The target is a WG repeat-containing protein from Campylobacter.

Target sequence: LFDINGNILKKIAGKIYHLNDDLYGLCCTKAKCGLIDKQGNLVLEAKYDNIYDFSEGLARVELNGKWGFVDKQGNLVIEAKYDYAWDFSEGLAGIELNGKCGFIDKQGNLVIEAKYDYIWYFDDGLAKVKLNGKWGFIDKKGNLVIEAKYDYIHNFREGLARVKLNEKWGFIDKQGNLVIEAKYDDVHNFSEGLAIVKLNGKYGFIDKKGNCIIETEYDVVLNLVKGVEYDYMGFADIDENCCYSEILKFGTNLFLLKKGEELKLKKPKLI

Starting minibinder: MDKKFKEQLLNAKSSKEAEKIIKEYIKKLGRPLKLSERFLQDDWVFKSKMSENQKDKAHEWIYELGQ

The two are predicted to dock like this:
Amino acid sequence: LFDINGNILKKIAGKIYHLNDDLYGLCCTKAKCGLIDKQGNLVLEAKYDNIYDFSEGLARVELNGKWGFVDKQGNLVIEAKYDYAWDFSEGLAGIELNGKCGFIDKQGNLVIEAKYDYIWYFDDGLAKVKLNGKWGFIDKKGNLVIEAKYDYIHNFREGLARVKLNEKWGFIDKQGNLVIEAKYDDVHNFSEGLAIVKLNGKYGFIDKKGNCIIETEYDVVLNLVKGVEYDYMGFADIDENCCYSEILKFGTNLFLLKKGEELKLKKPKLI
Amino acid sequence: MDKKFKEQLLNAKSSKEAEKIIKEYIKKLGRPLKLSERFLQDDWVFKSKMSENQKDKAHEWIYELGQ
């Protein structure tokens, strides 16, 4: 450890890693970790198996397979007793306790009792939870605002959330109304009022009312937006050995391709 | 939890690399994932620089694959 002038403050056999501008994790040779400040002062003695980055003023610590939290002054605010813990987000941290999931506040109170089979992070005040094999949503007080009755759900985007029922996808609103019935083989999140849907192996587009804007007749949806790293480019490629009888340009960057054997087409015109 | 798996996943630099690590771990394991193992993977997904759609897809396939 060195001061601002490069003088040796303390010789430590171990690994040092930065956690934020003012604090450093220090793992000693026996694989225990503590905290030091910029001046090399011990803030927390090397006691934990791991110390993670600070989030919302608290950092996770791991000791003997259990998780807890320390503050920036080195105080153990939440004892290492959980089977796992996530970072704090929106004032709550997801935890595993005795094979169930719940949420704690920054004081370690179980605001949301550990009774769920599975959880996800809070997003805009809601967290998806699994209870008795089904998915629903809770608020930050633990109220089940969307009953746990779906085979799977995704977070809300543009006021609608994808839901899976009986191997089909549809959409609910924030009141739990099934606005778009679960009839699709797959659906994407709404973006700018439109969502990609798949039915019987074919792609199309719907609006938020479920009206087909582009019928499910297309084999491929191609997004040519440079720098877009999601959705259409991850697993669907143009088959260079196929003929395409129809190419529909939709907006600036989307192309829908339909296979056909009647006409041999050049590769899709890229604009 | 396997310490090598934890280290590999925490050091993964892309969703494709993380997917490979997770799939290989599940195949090697031969059992359903424990909640702590799922939490580790979900923690990586949440902290990633993936889009919200990509995070949603990752959470879904991790959930399905770990059953």

All structures here are computer models, and every effect on binding is a prediction from scoring them, not a measurement.

## Position 38

What happens when the binder's Arg38, which rests against the target's Tyr118 from the third helix, is mutated to Asp?

The variant is inferior by the score to its parent, the best design so far, and cannot be placed reliably on the target. Shortening the side chain and reversing its charge may remove a useful contact with the ring.

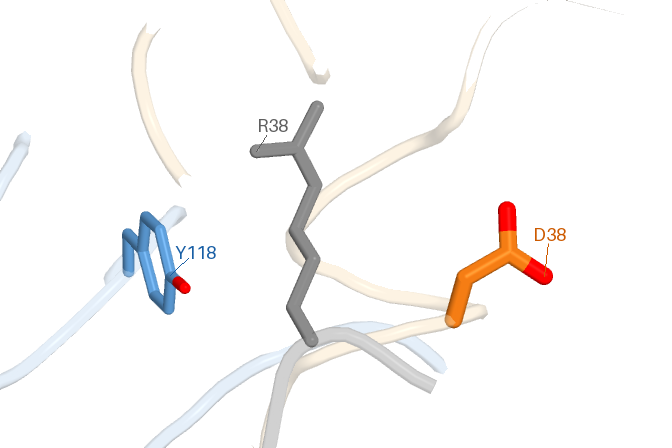
Arg38 to Asp, laid onto the parent's pose near Tyr118, with the old side chain gray, the new one orange and target residues blue. Here and below, any dashes link polar atoms that lie close in one sampled model; the discussion ignores those that don't recur across predictions.

## Positions 39 and 43

How do Phe39 to Tyr and Asp43 to Tyr fare together? Phe39 nestles among the target's Tyr84, Trp86, Glu96, Cys101 and Tyr118, while Asp43 forms a salt bridge with its Arg60 and a hydrogen bond with its Tyr121.

By the score, the pair is inferior, and its binding mode is uncertain. A hydroxyl could crowd the Phe39 pocket, or the lost charge at 43 could be responsible.

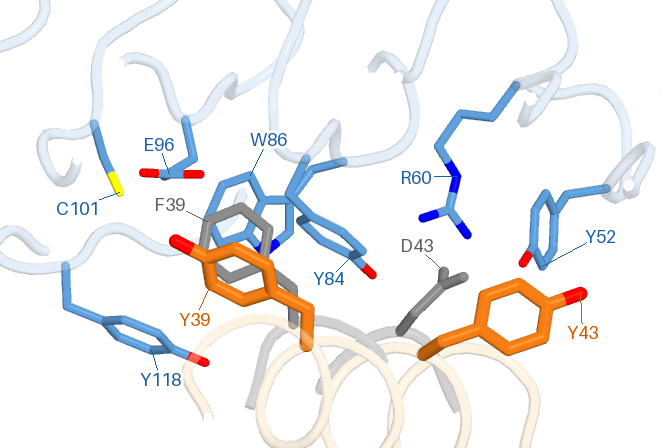
Phe39 to Tyr and Asp43 to Tyr, with target residues including Arg60, Tyr84, Trp86 and Tyr118.

## Position 46

What does Phe46 to Tyr do, where the binder's ring leans on the target's Tyr121?

This variant is far superior by the score and becomes the parent. Tyr46 touches both Trp120 and Tyr121 on the target, and the binder's Leu40 picks up the target's Tyr52 and Trp67, though a few other contacts disappear. A ring with a polar edge may suit this loop, perhaps by reseating the helix.

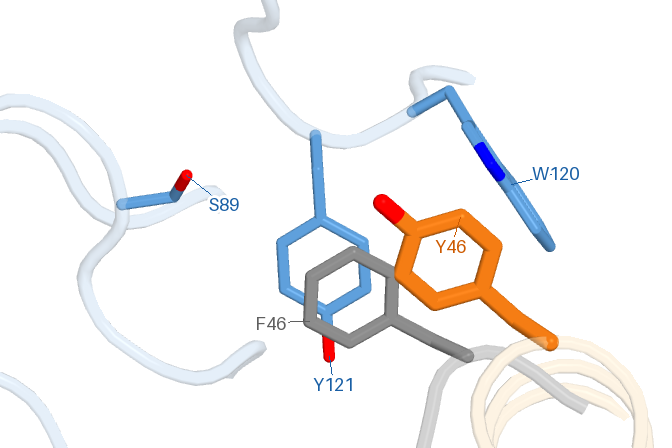
Phe46 to Tyr beside the target's Ser89, Trp120 and Tyr121.

## An acid at 35

The binder's Leu35 lies against the target's Glu96. What comes of Leu35 to Asp?

The score marks it as inferior. Asp35 puts one negative charge beside another, and the binder's Leu40 loses touch with the target's Trp67 and Tyr84. Repulsion probably unsettles this end of the helix.

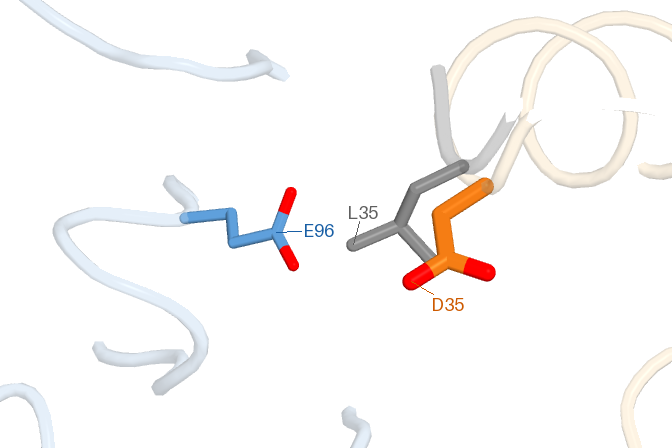
Leu35 to Asp next to the target's Glu96.

## A base at 35

And how does Leu35 to Lys fare against that same Glu96 of the target?

It is level with the parent by the score, so Leu stays. Lys35 keeps the packing and adds a salt bridge. Such a pairing may only repay the cost of drawing two charges away from water.

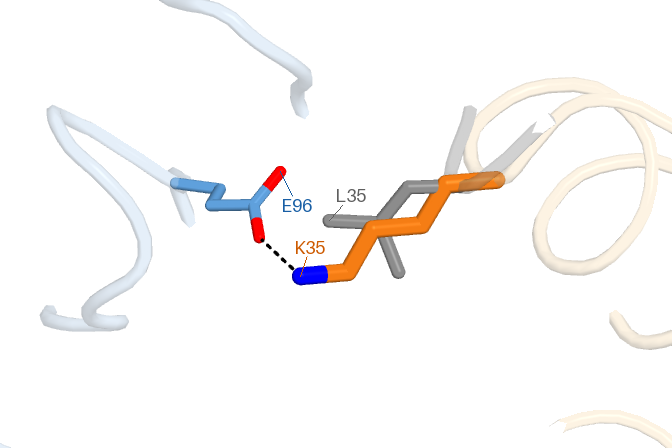
Lys replacing Leu35, with the target's Glu96.

## Positions 14 and 42

What follows from Ser14 to Asn with Asp42 to Gln? Ser14 sits in a loop without lasting target contact, while Asp42 hydrogen-bonds to the target's Tyr118 and touches its Trp120.

The variant is superior by the score, and both mutations carry forward. Gln42 keeps the same partners, and Asn14 remains uninvolved. A longer, neutral side chain may sit more comfortably between aromatic rings, though neither mutation is tested alone.

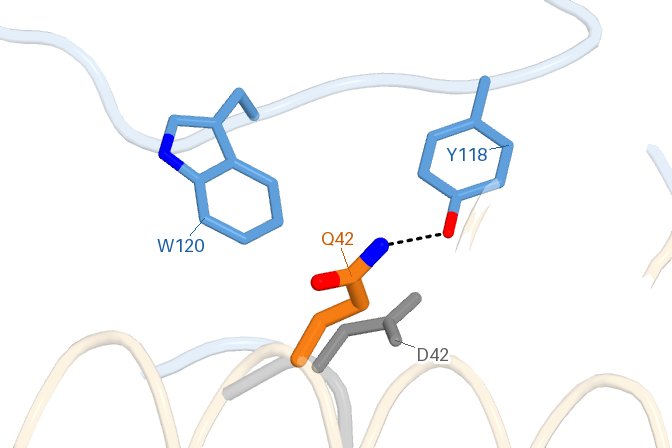
Asp42 to Gln with the target's Tyr118 and Trp120.

## Positions 43 and 46

What is the effect of Asp43 to Leu plus Tyr46 to Met? Asp43 binds the target's Arg60 and Tyr121, and Tyr46 covers its Trp120 and Tyr121.

The result is far inferior by the score, with no dependable docked structure. Leu cannot make the polar bonds and Met has no ring, so either loss could matter.

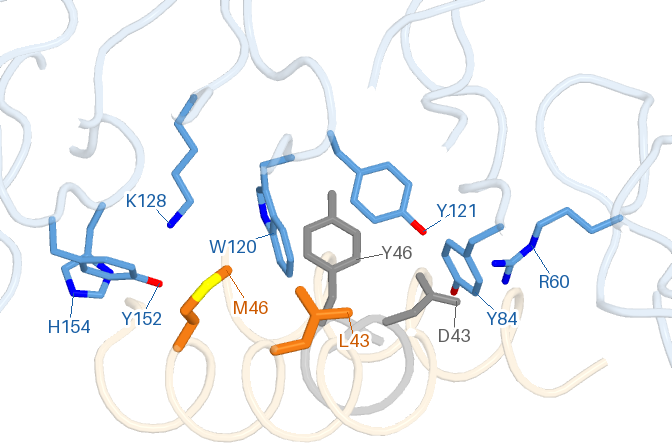
Asp43 to Leu and Tyr46 to Met, laid onto the parent's pose near the target's Arg60, Trp120 and Tyr121.

## A flexible chain at 40

Does Leu40 to Met change anything where the binder meets the target's Trp67 and Tyr84?

The score finds the two comparable, and Leu is retained. Met40 touches the same rings, suggesting that one medium-sized hydrophobic side chain can stand in for another here.

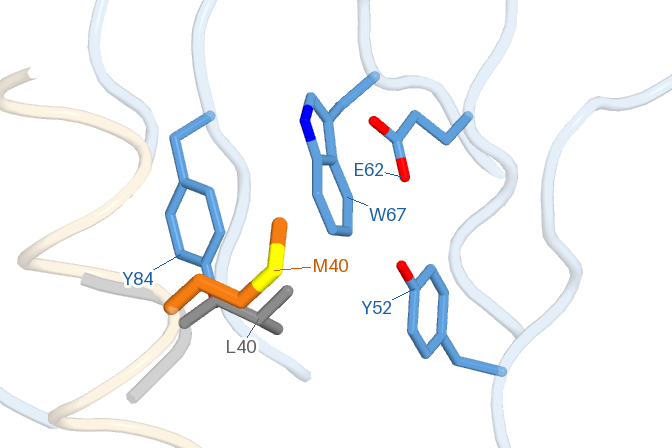
Leu40 to Met among the target's Tyr52, Glu62, Trp67 and Tyr84.

## Positions 43 and 60

How does the binder respond to Asp43 to Asn and Glu60 to Asp? Asp43 pairs with the target's Arg60. The binder's Glu60, in the fourth helix, lies on the target's Tyr152 and Trp169 and pairs with its Lys164.

This combination proves inferior by the score. Asn43 still hydrogen-bonds to the target's Tyr121 but loses the salt bridge. Asp60 bonds to the target's Tyr152 and His154 but misses Trp169 and Lys164. Lost charge, lost reach or both could be the cause.

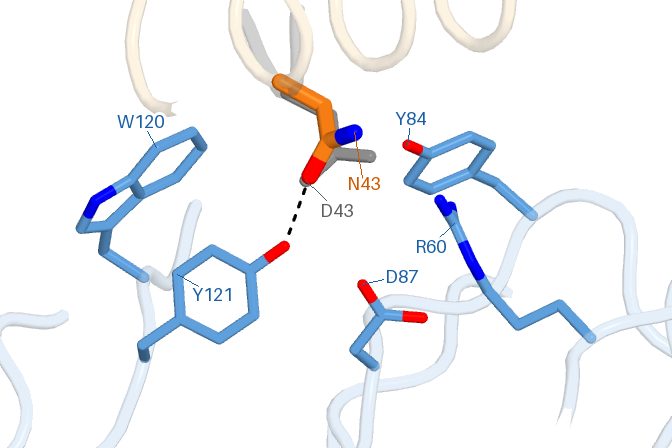
Asp43 to Asn, with target residues including Arg60, Asp87 and Tyr121.

## Positions 46 and 52

What about Tyr46 to His together with Glu52 to Asp? Tyr46 rests on the target's Trp120 and Tyr121, and Glu52 makes a salt bridge with its Arg157.

Superior by the score, this variant takes over as the parent. Both new residues keep their predecessors' partners, so the contacts do not explain the gain or show which mutation supplies it.

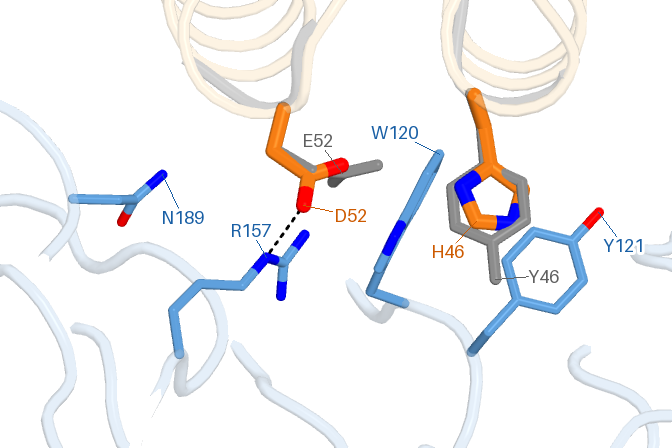
Tyr46 to His and Glu52 to Asp, with the target's Trp120, Tyr121, Arg157 and Asn189.

## Position 59

The binder's His59 touches the target's Trp120 from the fourth helix. What does His59 to Ile bring?

The score rates it superior, and Ile59 is kept. It contacts the same tryptophan, and a fully nonpolar side chain may be easier to bury there. The gain comes even though the binder's Glu60 loses its salt bridge to the target's Lys164.

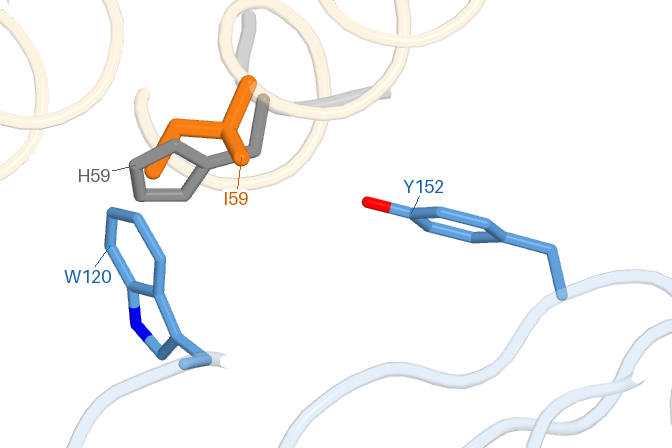
His59 to Ile near the target's Trp120 and Tyr152.

## Positions 35 and 38

Where do Leu35 to Ile and Arg38 to His lead? Leu35 contacts the target's Glu96, while Arg38 now only grazes its Tyr118.

They give a variant that is inferior by the score. Both new side chains meet Tyr118, and His38 hydrogen-bonds to it, while the binder's Gln42 loses its own bond there. The new partner may simply displace a more useful one.

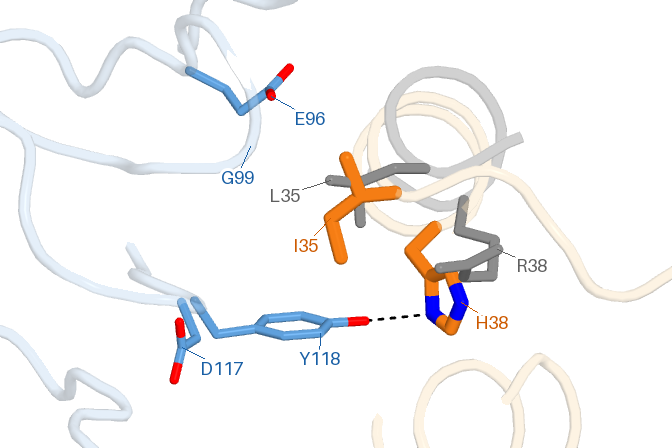
Leu35 to Ile and Arg38 to His, with the target's Glu96, Gly99, Asp117 and Tyr118.

## Positions 42 and 64

What happens with Gln42 to Asn and Glu64 to Asn? Gln42 hydrogen-bonds to the target's Tyr118 and lies against both that ring and Trp120, whereas Glu64 just brushes the target's Lys164.

The variant comes out inferior by the score. Asn42 keeps the hydrogen bond but no longer packs against Tyr118, and Asn64 finds no regular partner. The shorter reach at 42 is a plausible cause, though not an isolated one.

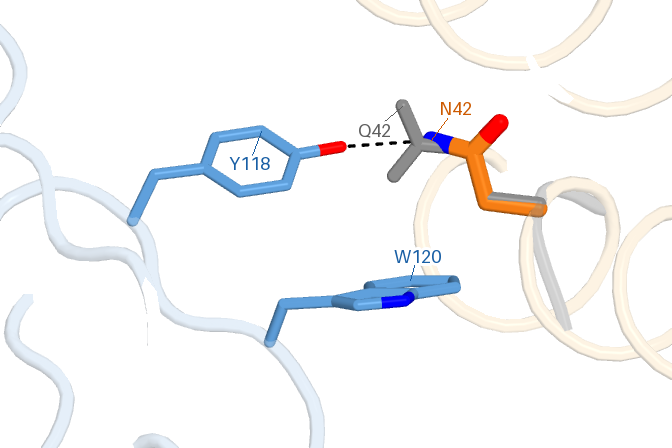
Gln42 to Asn beside the target's Tyr118 and Trp120.

## A branched chain at 42

How does Gln42 to Ile fare alone, at this contact with the target's Tyr118 and Trp120?

By the score it is far inferior. Ile42 touches only Trp120 and cannot hydrogen-bond through its side chain. The binder's Tyr63 also loses its bonds to the target's Lys130 and Trp135. A polar tip at 42 seems to help hold the surrounding network in place.

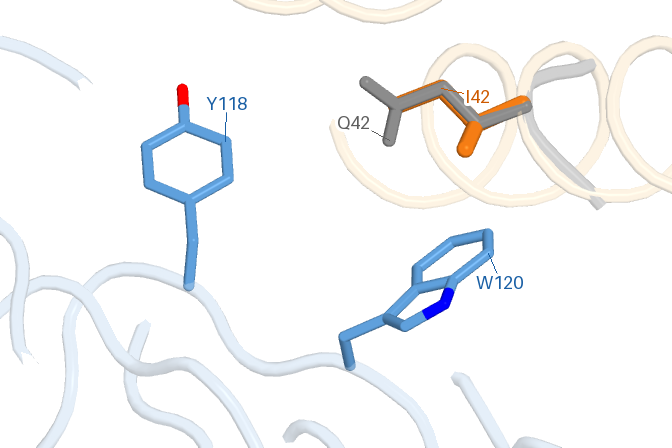
Ile replacing Gln42, with the target's Tyr118 and Trp120.

## Position 36

What does Ser36 to Arg do, where the binder's small side chain sits against the target's Tyr84?

It scores as inferior. Arg36 leaves Tyr84 and forms salt bridges with the target's Asp83 and Glu96, but the distant Asp52 and Asn53 of the binder lose contacts with the target's Arg157, His188 and Asn189. The extra bulk may shift the whole binder.

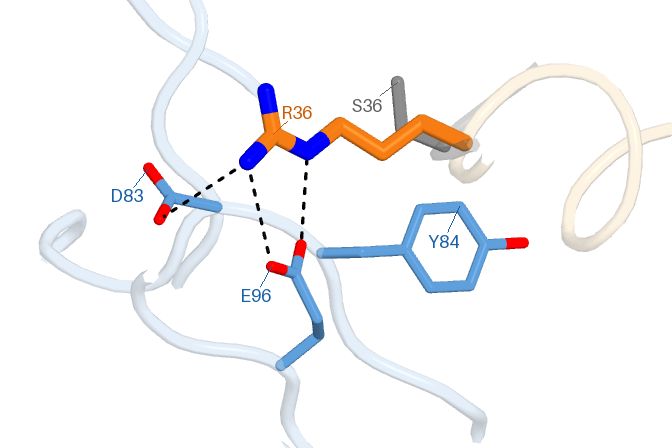
Ser36 to Arg among the target's Asp83, Tyr84 and Glu96.

## Positions 15 and 40

What results from Ser15 to Thr with Leu40 to Phe? Ser15 has no consistent target contact, and Leu40 rests on the target's Trp67 and Tyr84.

This pair is inferior by the score. Thr15 also stays clear of the target. Phe40 additionally reaches the target's Tyr52, but the binder's Gln42 loses its hydrogen bond to the target's Tyr118. The larger ring may nudge the helix, although Thr15 could contribute too.

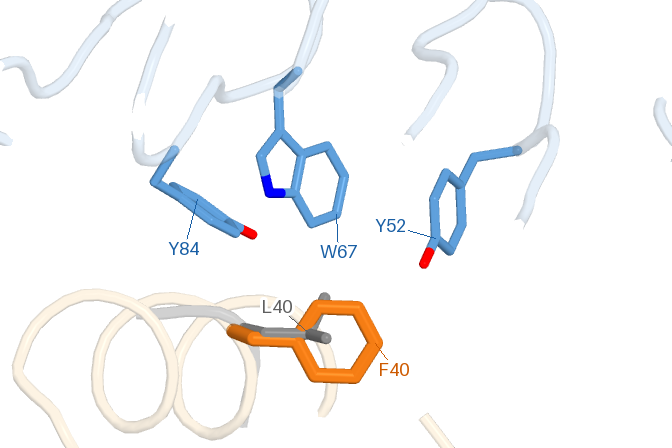
Leu40 to Phe with the target's Tyr52, Trp67 and Tyr84.

## Returning to 43 and 60

How do Asp43 to Tyr and Glu60 to Ala work out? Asp43 engages the target's Arg60 and Tyr121, while the binder's Glu60 spans the target's Tyr152 and Trp169 and hydrogen-bonds to its His154.

The score places the variant far below the parent, and modelling gives no trustworthy complex. Both acids are gone, probably removing an anchor from each of two helices.

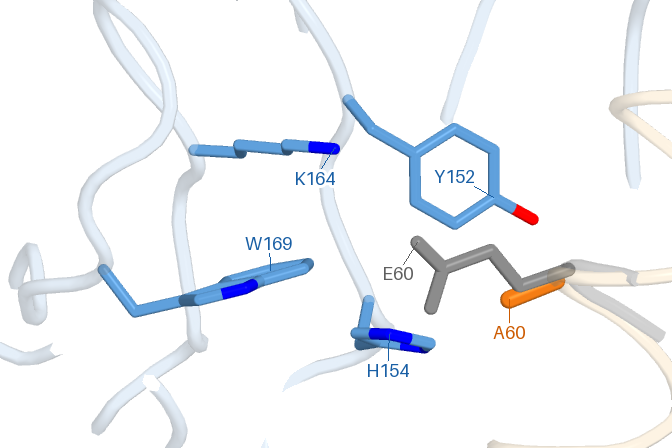
Glu60 to Ala, laid onto the parent's pose near the target's Tyr152, His154, Lys164 and Trp169.

## An amide at 40

What does Leu40 to Gln do to the binder's contact with the target's Trp67 and Tyr84?

It is inferior by the score. Gln40 keeps both contacts and adds a hydrogen bond to the target's Tyr52, which apparently does not make up for placing a polar group against the rings.

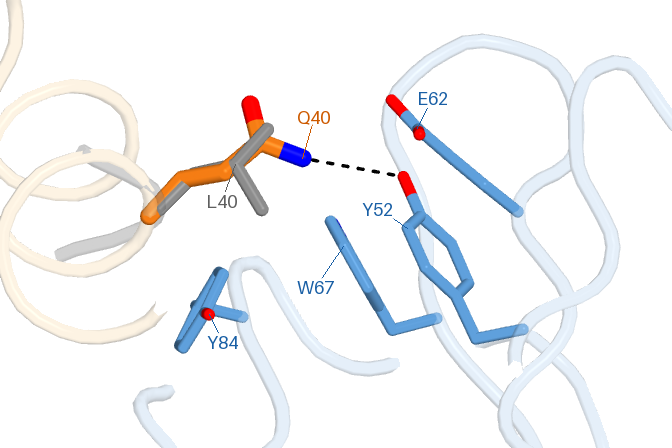
Leu40 to Gln among the target's Tyr52, Glu62, Trp67 and Tyr84.

## What the predictions favor

The best design carries Ser14 to Asn, Asp42 to Gln, Phe46 to His (by way of Tyr), Glu52 to Asp and His59 to Ile. It is far superior to the start by the score, with a confidently modelled interface.

Final sequence: MDKKFKEQLLNAKNSKEAEKIIKEYIKKLGRPLKLSERFLQQDWVHKSKMSDNQKDKAIEWIYELGQ

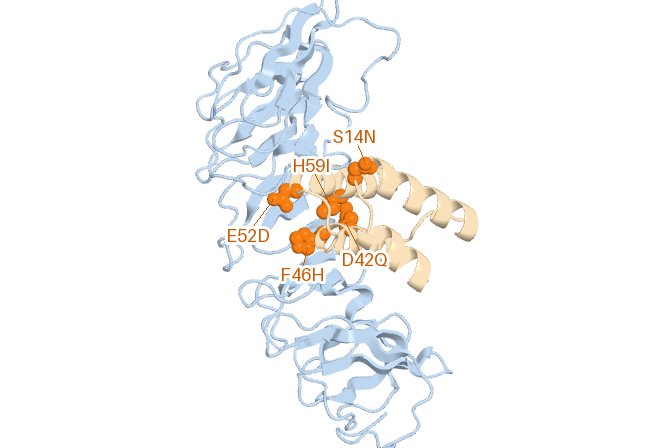
The final complex, with the target pale blue, the binder pale orange and side chains that differ from the start as orange spheres.

The predictions favor two binder helices that cover the target's aromatic residues, with polar bonds alongside. Phe39 and Tyr63 make the broadest contacts, though neither is mutated alone. Position 40 suits Leu or Met, 36 prefers small Ser to Arg, and 35 accepts Leu or Lys. Around the target's Trp120, the preferred set is Gln at 42, a polar ring at 46 and nonpolar Ile at 59.

Acids at binder positions 43, 52, 56 and 60 meet the target's Arg60, Arg157, Arg162 and His154, respectively. Every variant replacing Asp43 or Glu60 is inferior, although each carries two mutations.

The models argue against Asp at 35 or 38, Ile at 42 and Gln at 40. They also caution against chasing extra salt bridges or hydrogen bonds at the expense of the existing fit.